# A nanobody against ribosomal protein bL21

The starting design was a 122-residue nanobody modelled against bL21, a protein of the bacterial large ribosomal subunit.

Target: MYAIVDVGGKQYKVEEEQIIYVEKVKSVEAGDEITLDKVLFLKTDENSKVGTPYVDGAKVVAEVVEHGKDRKVQIVKFEGRKNYRRKKGHRQPYTALKVKEIQG

Starting nanobody: QVQLVESGGGSVQAGGSLRLSCAASGSISNIISMGWYRQAPGKQRELVAAIYSNGGTRYADFVKGRFTISRDNAKNTVYLQMNSLKPEDTAVYYCKARKYDPYRPYLLHSYWGQGTQVTVSS

Computed backbone of the complex, before any changes:
Amino acid sequence: MYAIVDVGGKQYKVEEEQIIYVEKVKSVEAGDEITLDKVLFLKTDENSKVGTPYVDGAKVVAEVVEHGKDRKVQIVKFEGRKNYRRKKGHRQPYTALKVKEIQG
Amino acid sequence: QVQLVESGGGSVQAGGSLRLSCAASGSISNIISMGWYRQAPGKQRELVAAIYSNGGTRYADFVKGRFTISRDNAKNTVYLQMNSLKPEDTAVYYCKARKYDPYRPYLLHSYWGQGTQVTVSS
Repeated sequence: MYAIVDVGGKQYKVEEEQIIYVEKVKSVEAGDEITLDKVLFLKTDENSKVGTPYVDGAKVVAEVVEHGKDRKVQIVKFEGRKNYRRKKGHRQPYTALKVKEIQG
Repeated sequence: QVQLVESGGGSVQAGGSLRLSCAASGSISNIISMGWYRQAPGKQRELVAAIYSNGGTRYADFVKGRFTISRDNAKNTVYLQMNSLKPEDTAVYYCKARKYDPYRPYLLHSYWGQGTQVTVSS
């Protein structure tokens, strides 16, 4: 069983017990549970449901695991004149969500 | 706040039946799901069955058609009919509700009952 959800304009394939990393969700803390209601597609063992644009009544319950920042973006400095392809610390804020339950 | 009160637990012989009830009271609007979880000694709490606001239901694989969850909206009560009980069904059974936060509709709150003991003798 899996779903495809829209979170912040991006699409994610989600399965229960999976951790997904989305753009930081404000006003929630680790341990909180949230819904992801924009379910575009739901696949069960026996059938599938396609949203128009969303599957009616479907929800994904997720637990906030943490807020953090991505690993440093690699900016590699080319030899020659250099220093423009070098690894630099650039972190994007994220929220890790553990998928607790796909309701459909 | 939601209060959940379970009842209907007890002792029964293998092959017997029990019916658990969970009555919800308080601020019960915006509940999106209610369900039953169980916890045997030394094990983690696990889902048994859930019923959603859209009427959909879900059962754990170990239920295998033996249990049925239902809801009486007039009484704000969810039932778990347990048939063909086995000794491995022995556990404390907890009612759980999930409800939207009144100010942040994507945020959920969970509420638990105190649990009701089910004991199945072989």

Numbering runs sequentially along each chain and follows no antibody scheme. All structures and binding effects here were computed, not measured.

The nanobody's CDR3 lay along a target strand, where Tyr106 and Leu108 made backbone hydrogen bonds to the target's Thr35 and Glu33, respectively. Nearby, its Arg98 formed salt bridges with the target's Glu33 and Glu101. From CDR2, Tyr52 rested on the target's Glu101 and Gln103, and Arg58 paired with its Glu16. From CDR1, Ile32 touched the target's Lys59.

Each variant carried one swap in the nanobody and was compared with the baseline, the best design up to that point.

## CDR2 and the CDR3 strand

Owing to Tyr52Trp, the complex was predicted to weaken. In CDR2, tyrosine had hydrogen-bonded to the target's Glu101. Tryptophan bonded to Gln103 instead and spread onto the target's Lys59 and Val61. The broader contact apparently did not repay the lost hydroxyl or the cost of fitting a larger ring.

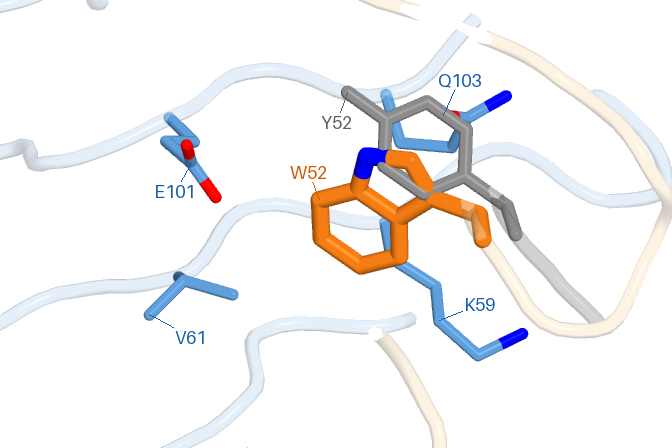
Tyr52Trp near target Lys59, Val61, Glu101 and Gln103, with the old side chain gray, the new one orange and target residues blue. In every panel, a dashed line is a polar contact in that particular model; some don't hold up in repeat predictions, and the text doesn't count them.

Swapping in Leu108Arg left a far weaker predicted binder. In CDR3, leucine had nestled against the target's Glu33, Ile34, Thr35 and Val61, whereas the variant could not be placed reliably. A long, charged side chain probably suited this partly nonpolar spot poorly, even with an acid nearby.

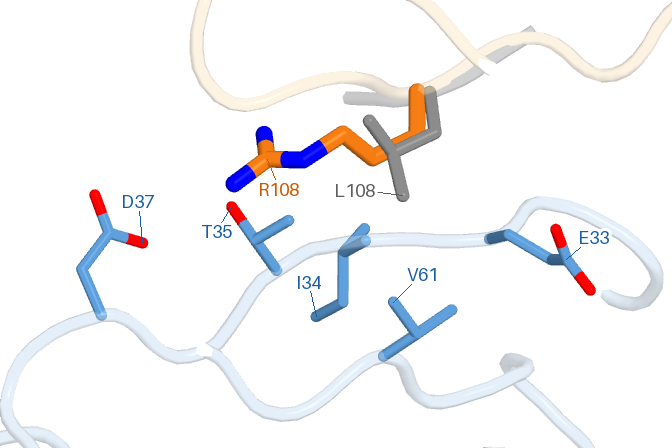
Leu108Arg, overlaid on the earlier pose, near target Glu33, Ile34, Thr35 and Val61.

Consider Arg58Phe, which sharply worsened predicted binding. Phenylalanine could not replace the arginine's salt bridge to the target's Glu16, and no dependable binding arrangement emerged. That charge pair may have helped anchor CDR2.

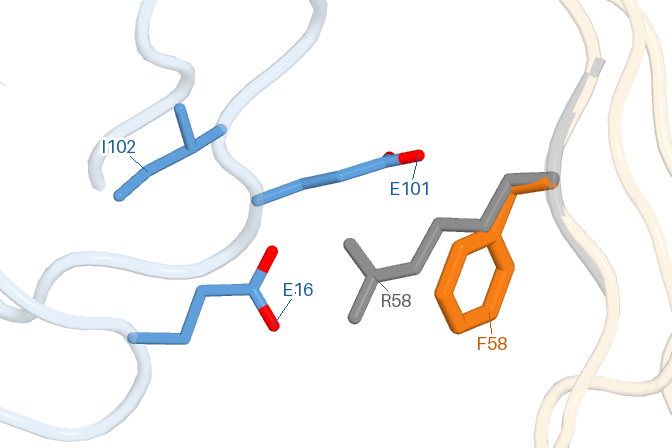
Arg58Phe, overlaid on the earlier pose, near target Glu16, Glu101 and Ile102.

With Arg104Pro, the modelled complex weakened greatly, and its geometry became uncertain. This CDR3 arginine had hydrogen-bonded to the backbone of Ser27 in a target loop. Proline has no donor and restricts its own backbone, either of which could explain the loss.

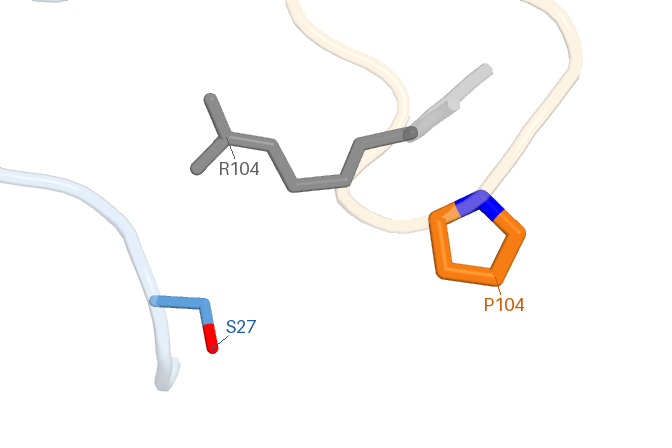
Arg104Pro, overlaid on the earlier pose, near target Ser27.

Swapping in Tyr106Phe gave about the same predicted binding as the baseline. The ring still lay on the target's Ile34, the backbone bond to Thr35 survived, and a contact with Val28 appeared. The hydroxyl seemed dispensable, but the swap was not kept.

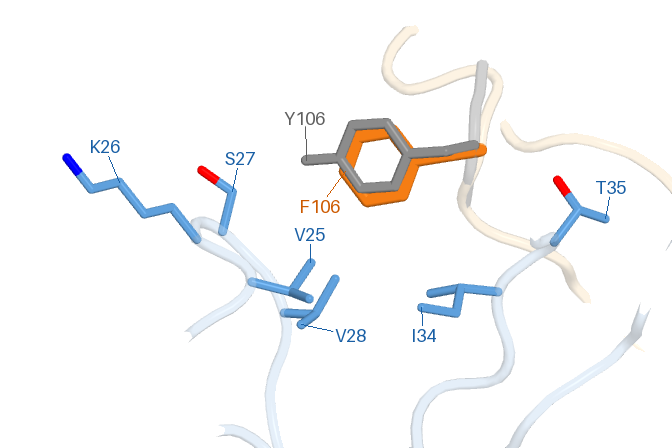
Tyr106Phe near target Val28, Ile34 and Thr35.

Next came Leu108Pro, which made predicted binding much worse and left no convincing pose. Leucine had joined the target's Glu33 backbone to backbone. Proline lacks the amide hydrogen used in strand pairing, so it probably disturbed that pairing as well as the side-chain packing.

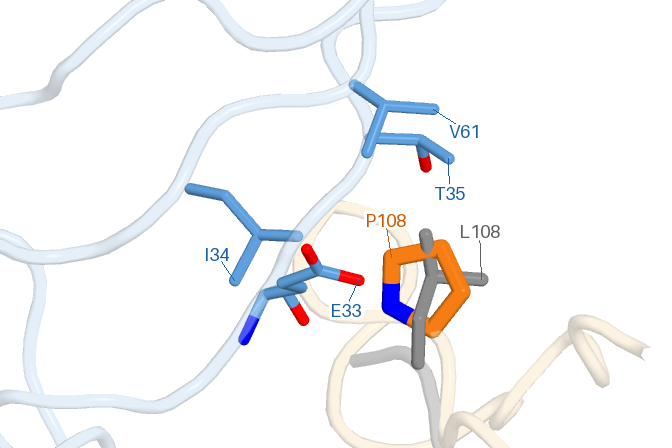
Leu108Pro, overlaid on the earlier pose, near target Glu33, Ile34, Thr35 and Val61.

Owing to Arg104Asn, the complex was predicted to strengthen. Asparagine kept the bond to the backbone of the target's Ser27 and also bonded to its side chain. Elsewhere, the binder's Asn54 met the target's Gly57, Tyr100 bonded to the target's Asp37, and Tyr106 reached the target's Val25. The short amide may have let the nanobody settle closer. This variant became the baseline.

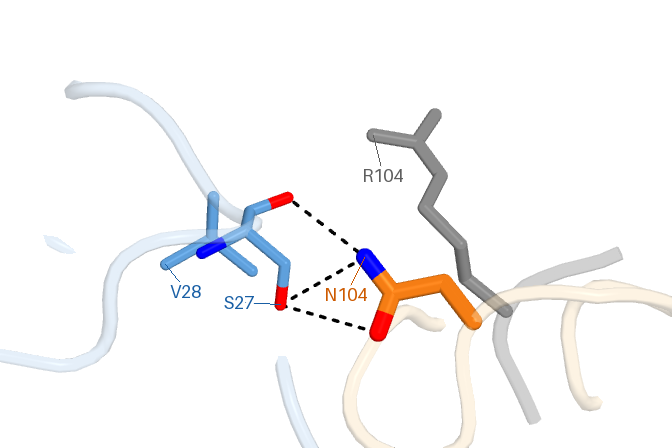
Arg104Asn near target Ser27 and Val28.

Putting in Leu108Glu produced a much weaker predicted binder, with no trustworthy placement. Where leucine had covered the target's Ile34 and Val61, a carboxylate would probably have been partly buried, and close to the like charge of the target's Glu33.

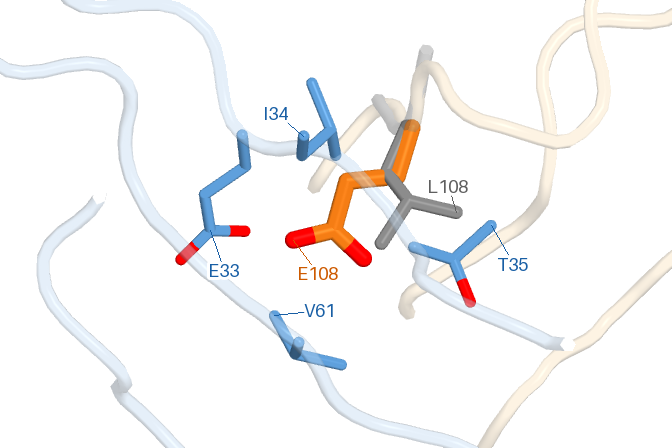
Leu108Glu, overlaid on the earlier pose, near target Glu33, Ile34, Thr35 and Val61.

Consider Leu108Tyr, which also lowered predicted binding steeply. Leucine's contacts gave way to an unsettled interface. Tyrosine offers plenty of nonpolar surface, so the result suggested that size and shape mattered at this position too.

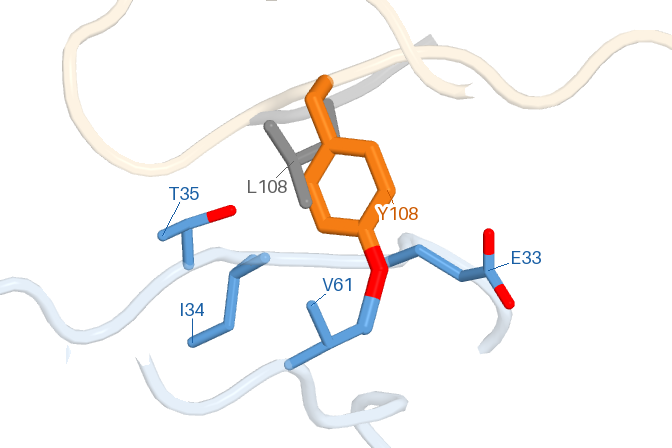
Leu108Tyr near target Glu33, Ile34, Thr35 and Val61.

With Leu108Asn, the modelled complex weakened. Asparagine, close to leucine in size, kept the backbone bond to the target's Glu33 and added hydrogen bonds to Thr35 and the Ile34 backbone. However, it no longer packed against Thr35 or Val61, and the binder's Ser110 lost its bond to Glu33. Polar bonds seemed a poor substitute for nonpolar packing.

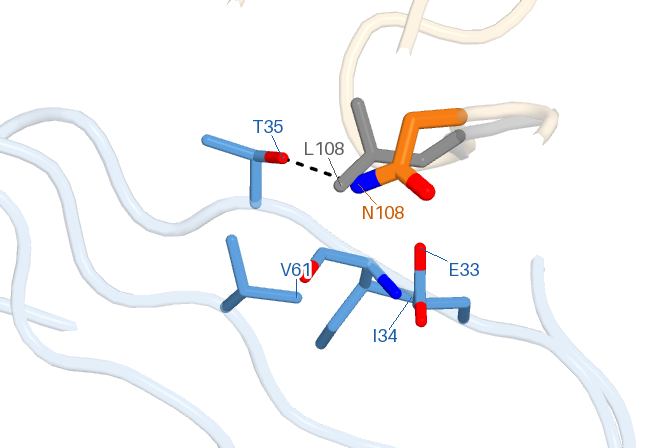
Leu108Asn near target Glu33, Ile34, Thr35 and Val61.

## Around the target's Lys59 and the neighbouring strands

Swapping in Ser53Gln left predicted binding near the baseline. The CDR2 serine had only grazed the target's Lys59, while glutamine reached far enough to hydrogen-bond with it. The binder's Arg98 also came near the target's like-charged Lys100, which may have offset any gain. Serine stayed.

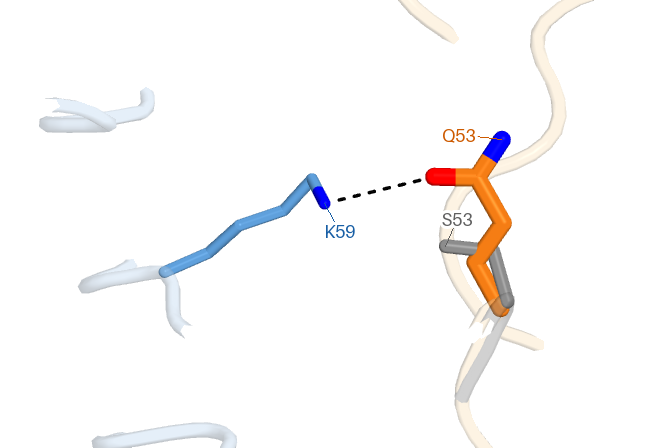
Ser53Gln near target Lys59.

Consider the CDR3 swap Tyr100Lys, which improved predicted binding. Tyrosine had lain against the target's Thr35, Asp37 and Lys59, hydrogen-bonding to Asp37. Lysine kept the Thr35 contact and formed a salt bridge with Asp37. That pairing apparently outweighed having the new lysine near the target's Lys59, and the binder's Arg98 near the target's Lys100. The baseline now carried Arg104Asn and Tyr100Lys.

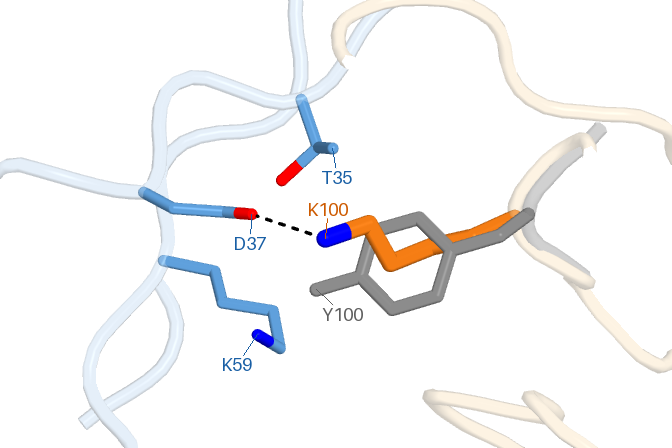
Tyr100Lys near target Thr35, Asp37 and Lys59.

After Tyr106Trp, the complex was predicted to hold about as well as before. Tryptophan retained the backbone bond to the target's Thr35 and the packing on Val25, Ile34 and Leu36, and extended to Val7. Meanwhile, the binder's Arg98 and Lys100 stopped packing against the target's Glu33 and Thr35, respectively. Gains and losses perhaps cancelled, and tyrosine was retained.

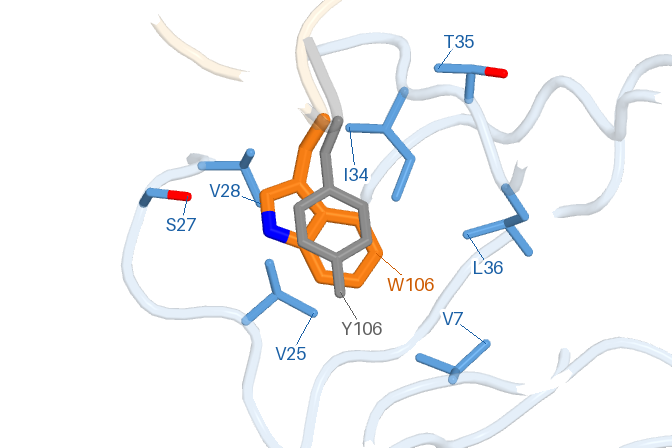
Tyr106Trp near target Val7, Val25, Ile34, Thr35 and Leu36.

Swapping in Ile32Asn gave a stronger predicted binder. In CDR1, isoleucine had leaned on the target's Lys59, whereas asparagine hydrogen-bonded to the target's Gln103. The binder's Lys100 was no longer close to Lys59, though its Tyr52 lost the bond to the target's Glu101. The amide pairing and the eased repulsion may both have helped. This swap joined the baseline.

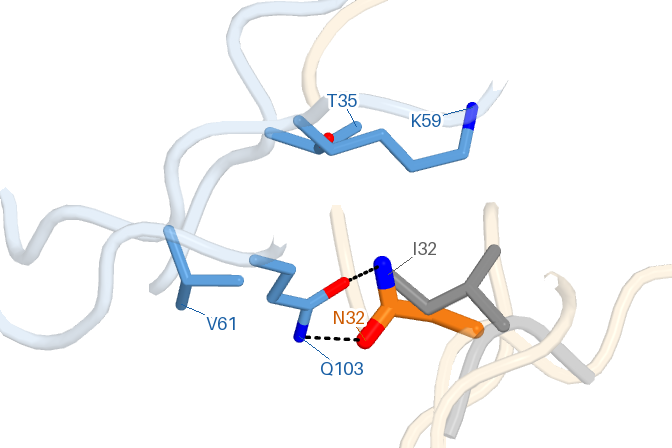
Ile32Asn near target Lys59 and Gln103.

The neighbouring swap, Ser33Pro, worsened predicted binding greatly. Serine had merely brushed the target's Gln103, and proline made no lasting contact. The binder's Tyr52 regained its bond to the target's Glu101, but Asn32 let go of the target's Gln103, and Asn54 of its Gly57. Proline probably reshaped CDR1 and displaced the residues around it.

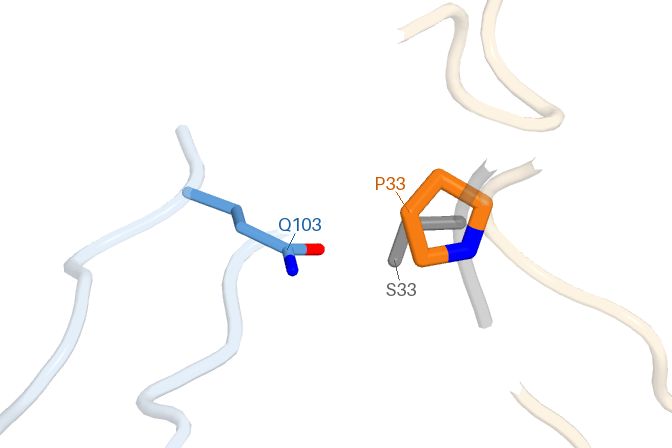
Ser33Pro near target Gln103.

## Around the target's Glu33

With Ser110Asn, the modelled complex stayed about as stable as the baseline. By this stage the CDR3 serine hardly reached the target's Glu33, and asparagine restored a hydrogen bond to it. Such a bond may gain little if it only replaces one to water. The swap was not carried forward.

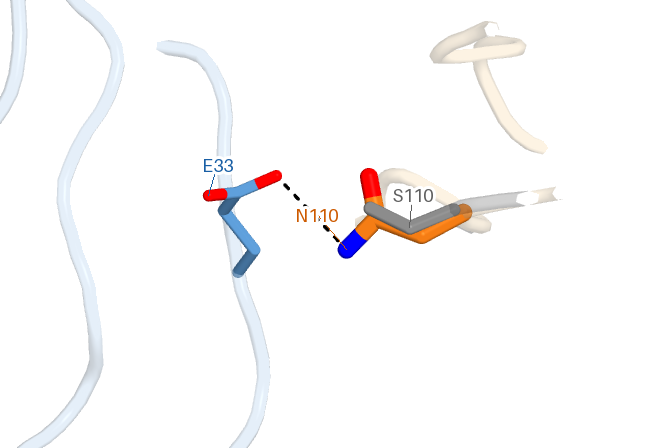
Ser110Asn near target Glu33.

Swapping in Arg98Ile left a far weaker predicted binder. Arginine had bridged the target's Glu33 and Glu101, while isoleucine scarcely touched Glu33. The binder's Tyr52 and Arg58 engaged Glu101 instead, its Asn32 lost the target's Gln103, and its Lys100 returned toward the target's Lys59. Less positive charge now sat near the target's Lys100, but that evidently did not make up for the arginine's salt bridges.

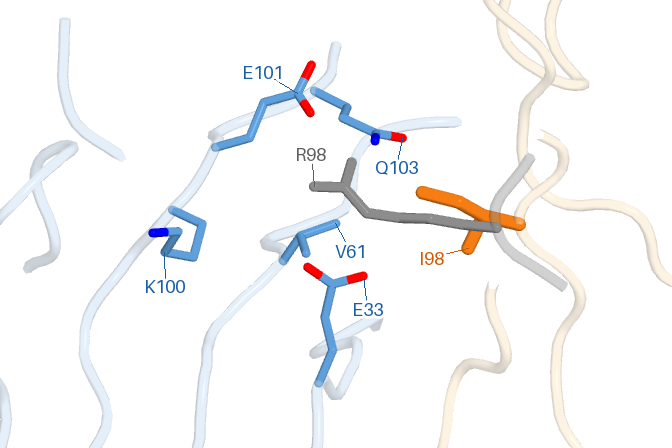
Arg98Ile near target Glu33, Val61, Lys100 and Glu101.

Consider Leu108Asn again, now on the updated baseline, where it worsened predicted binding severely. Asparagine kept the backbone bond to the target's Glu33 and bonded to Thr35, but once more gave up packing on Thr35 and Val61. The binder's Asn32 also lost the target's Gln103, while Tyr52 regained the target's Glu101. Losing a contact that this baseline had acquired may explain the larger penalty.

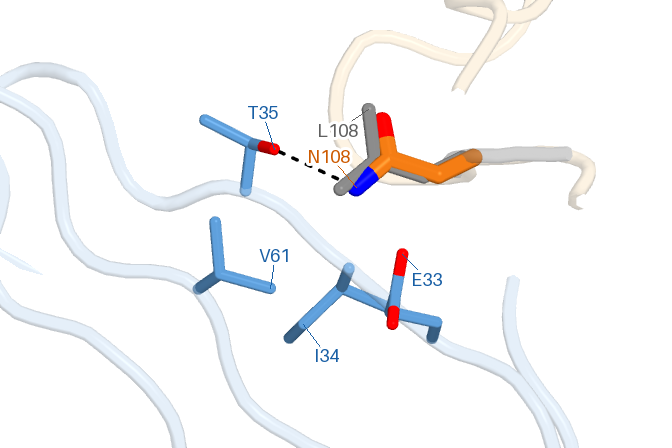
Leu108Asn near target Glu33, Ile34, Thr35 and Val61.

Owing to Arg98Gln, the complex was predicted to weaken greatly. Glutamine offered a hydrogen bond to the target's Glu33 in place of the salt bridges to Glu33 and Glu101. The binder's Tyr52 and Arg58 again took up Glu101, and its Asn32 touched the target's Lys59, without rescuing the result. Since nonpolar and neutral polar replacements both fared badly, the position seemed to need arginine's charge and reach.

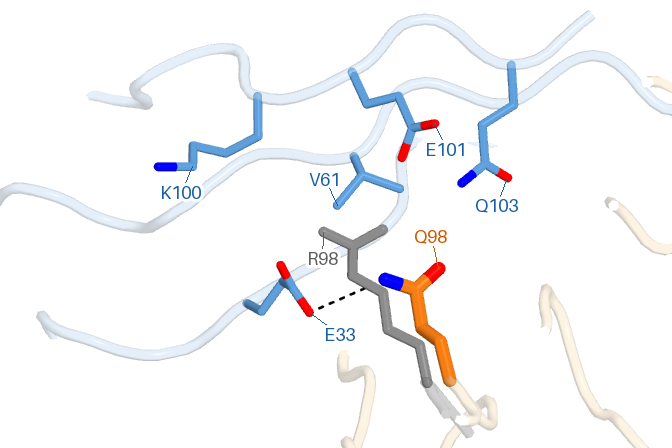
Arg98Gln near target Glu33, Val61, Lys100 and Glu101.

## What the target wanted from a binder

The best design combined Ile32Asn, Tyr100Lys and Arg104Asn. It was predicted to bind far better than the start, and its interface was modelled with confidence.

Final nanobody: QVQLVESGGGSVQAGGSLRLSCAASGSISNINSMGWYRQAPGKQRELVAAIYSNGGTRYADFVKGRFTISRDNAKNTVYLQMNSLKPEDTAVYYCKARKKDPYNPYLLHSYWGQGTQVTVSS

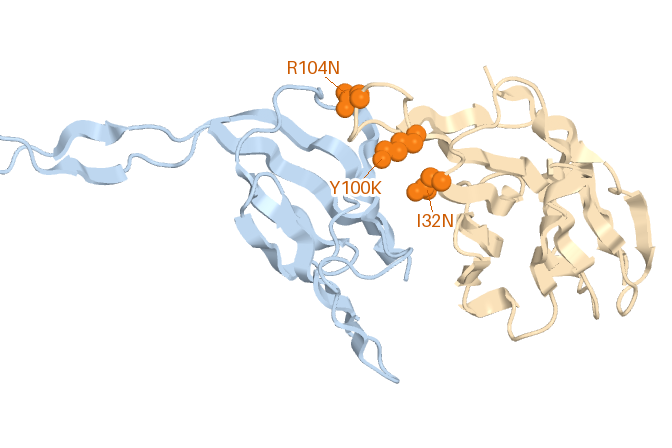
The final complex, with the target pale blue, the binder pale orange and side chains that differ from the start as orange spheres.

The predictions favored a CDR3 paired backbone to backbone with the target's Glu33 and Thr35. At binder position 108, leucine against the target's Ile34 and Val61 beat every replacement tried. Position 106 was more forgiving, with tyrosine, phenylalanine and tryptophan serving about equally on the nonpolar patch around the target's Ile34.

Around that strand, the predictions favored positive side chains facing the target's acids: Arg98 for Glu33 and Glu101, Arg58 for Glu16, and the binder's Lys100 for Asp37. Short amides suited the polar edges, with the binder's Asn104 at the target's Ser27 and its Asn32 at the target's Gln103.

The changes to avoid, on these predictions, were proline at binder positions 33, 104 or 108, a charged, polar or bulky residue at 108, loss of the charge at 58 or 98, and tryptophan at 52. Extra hydrogen bonds from positions 53 and 110 brought no clear predicted benefit.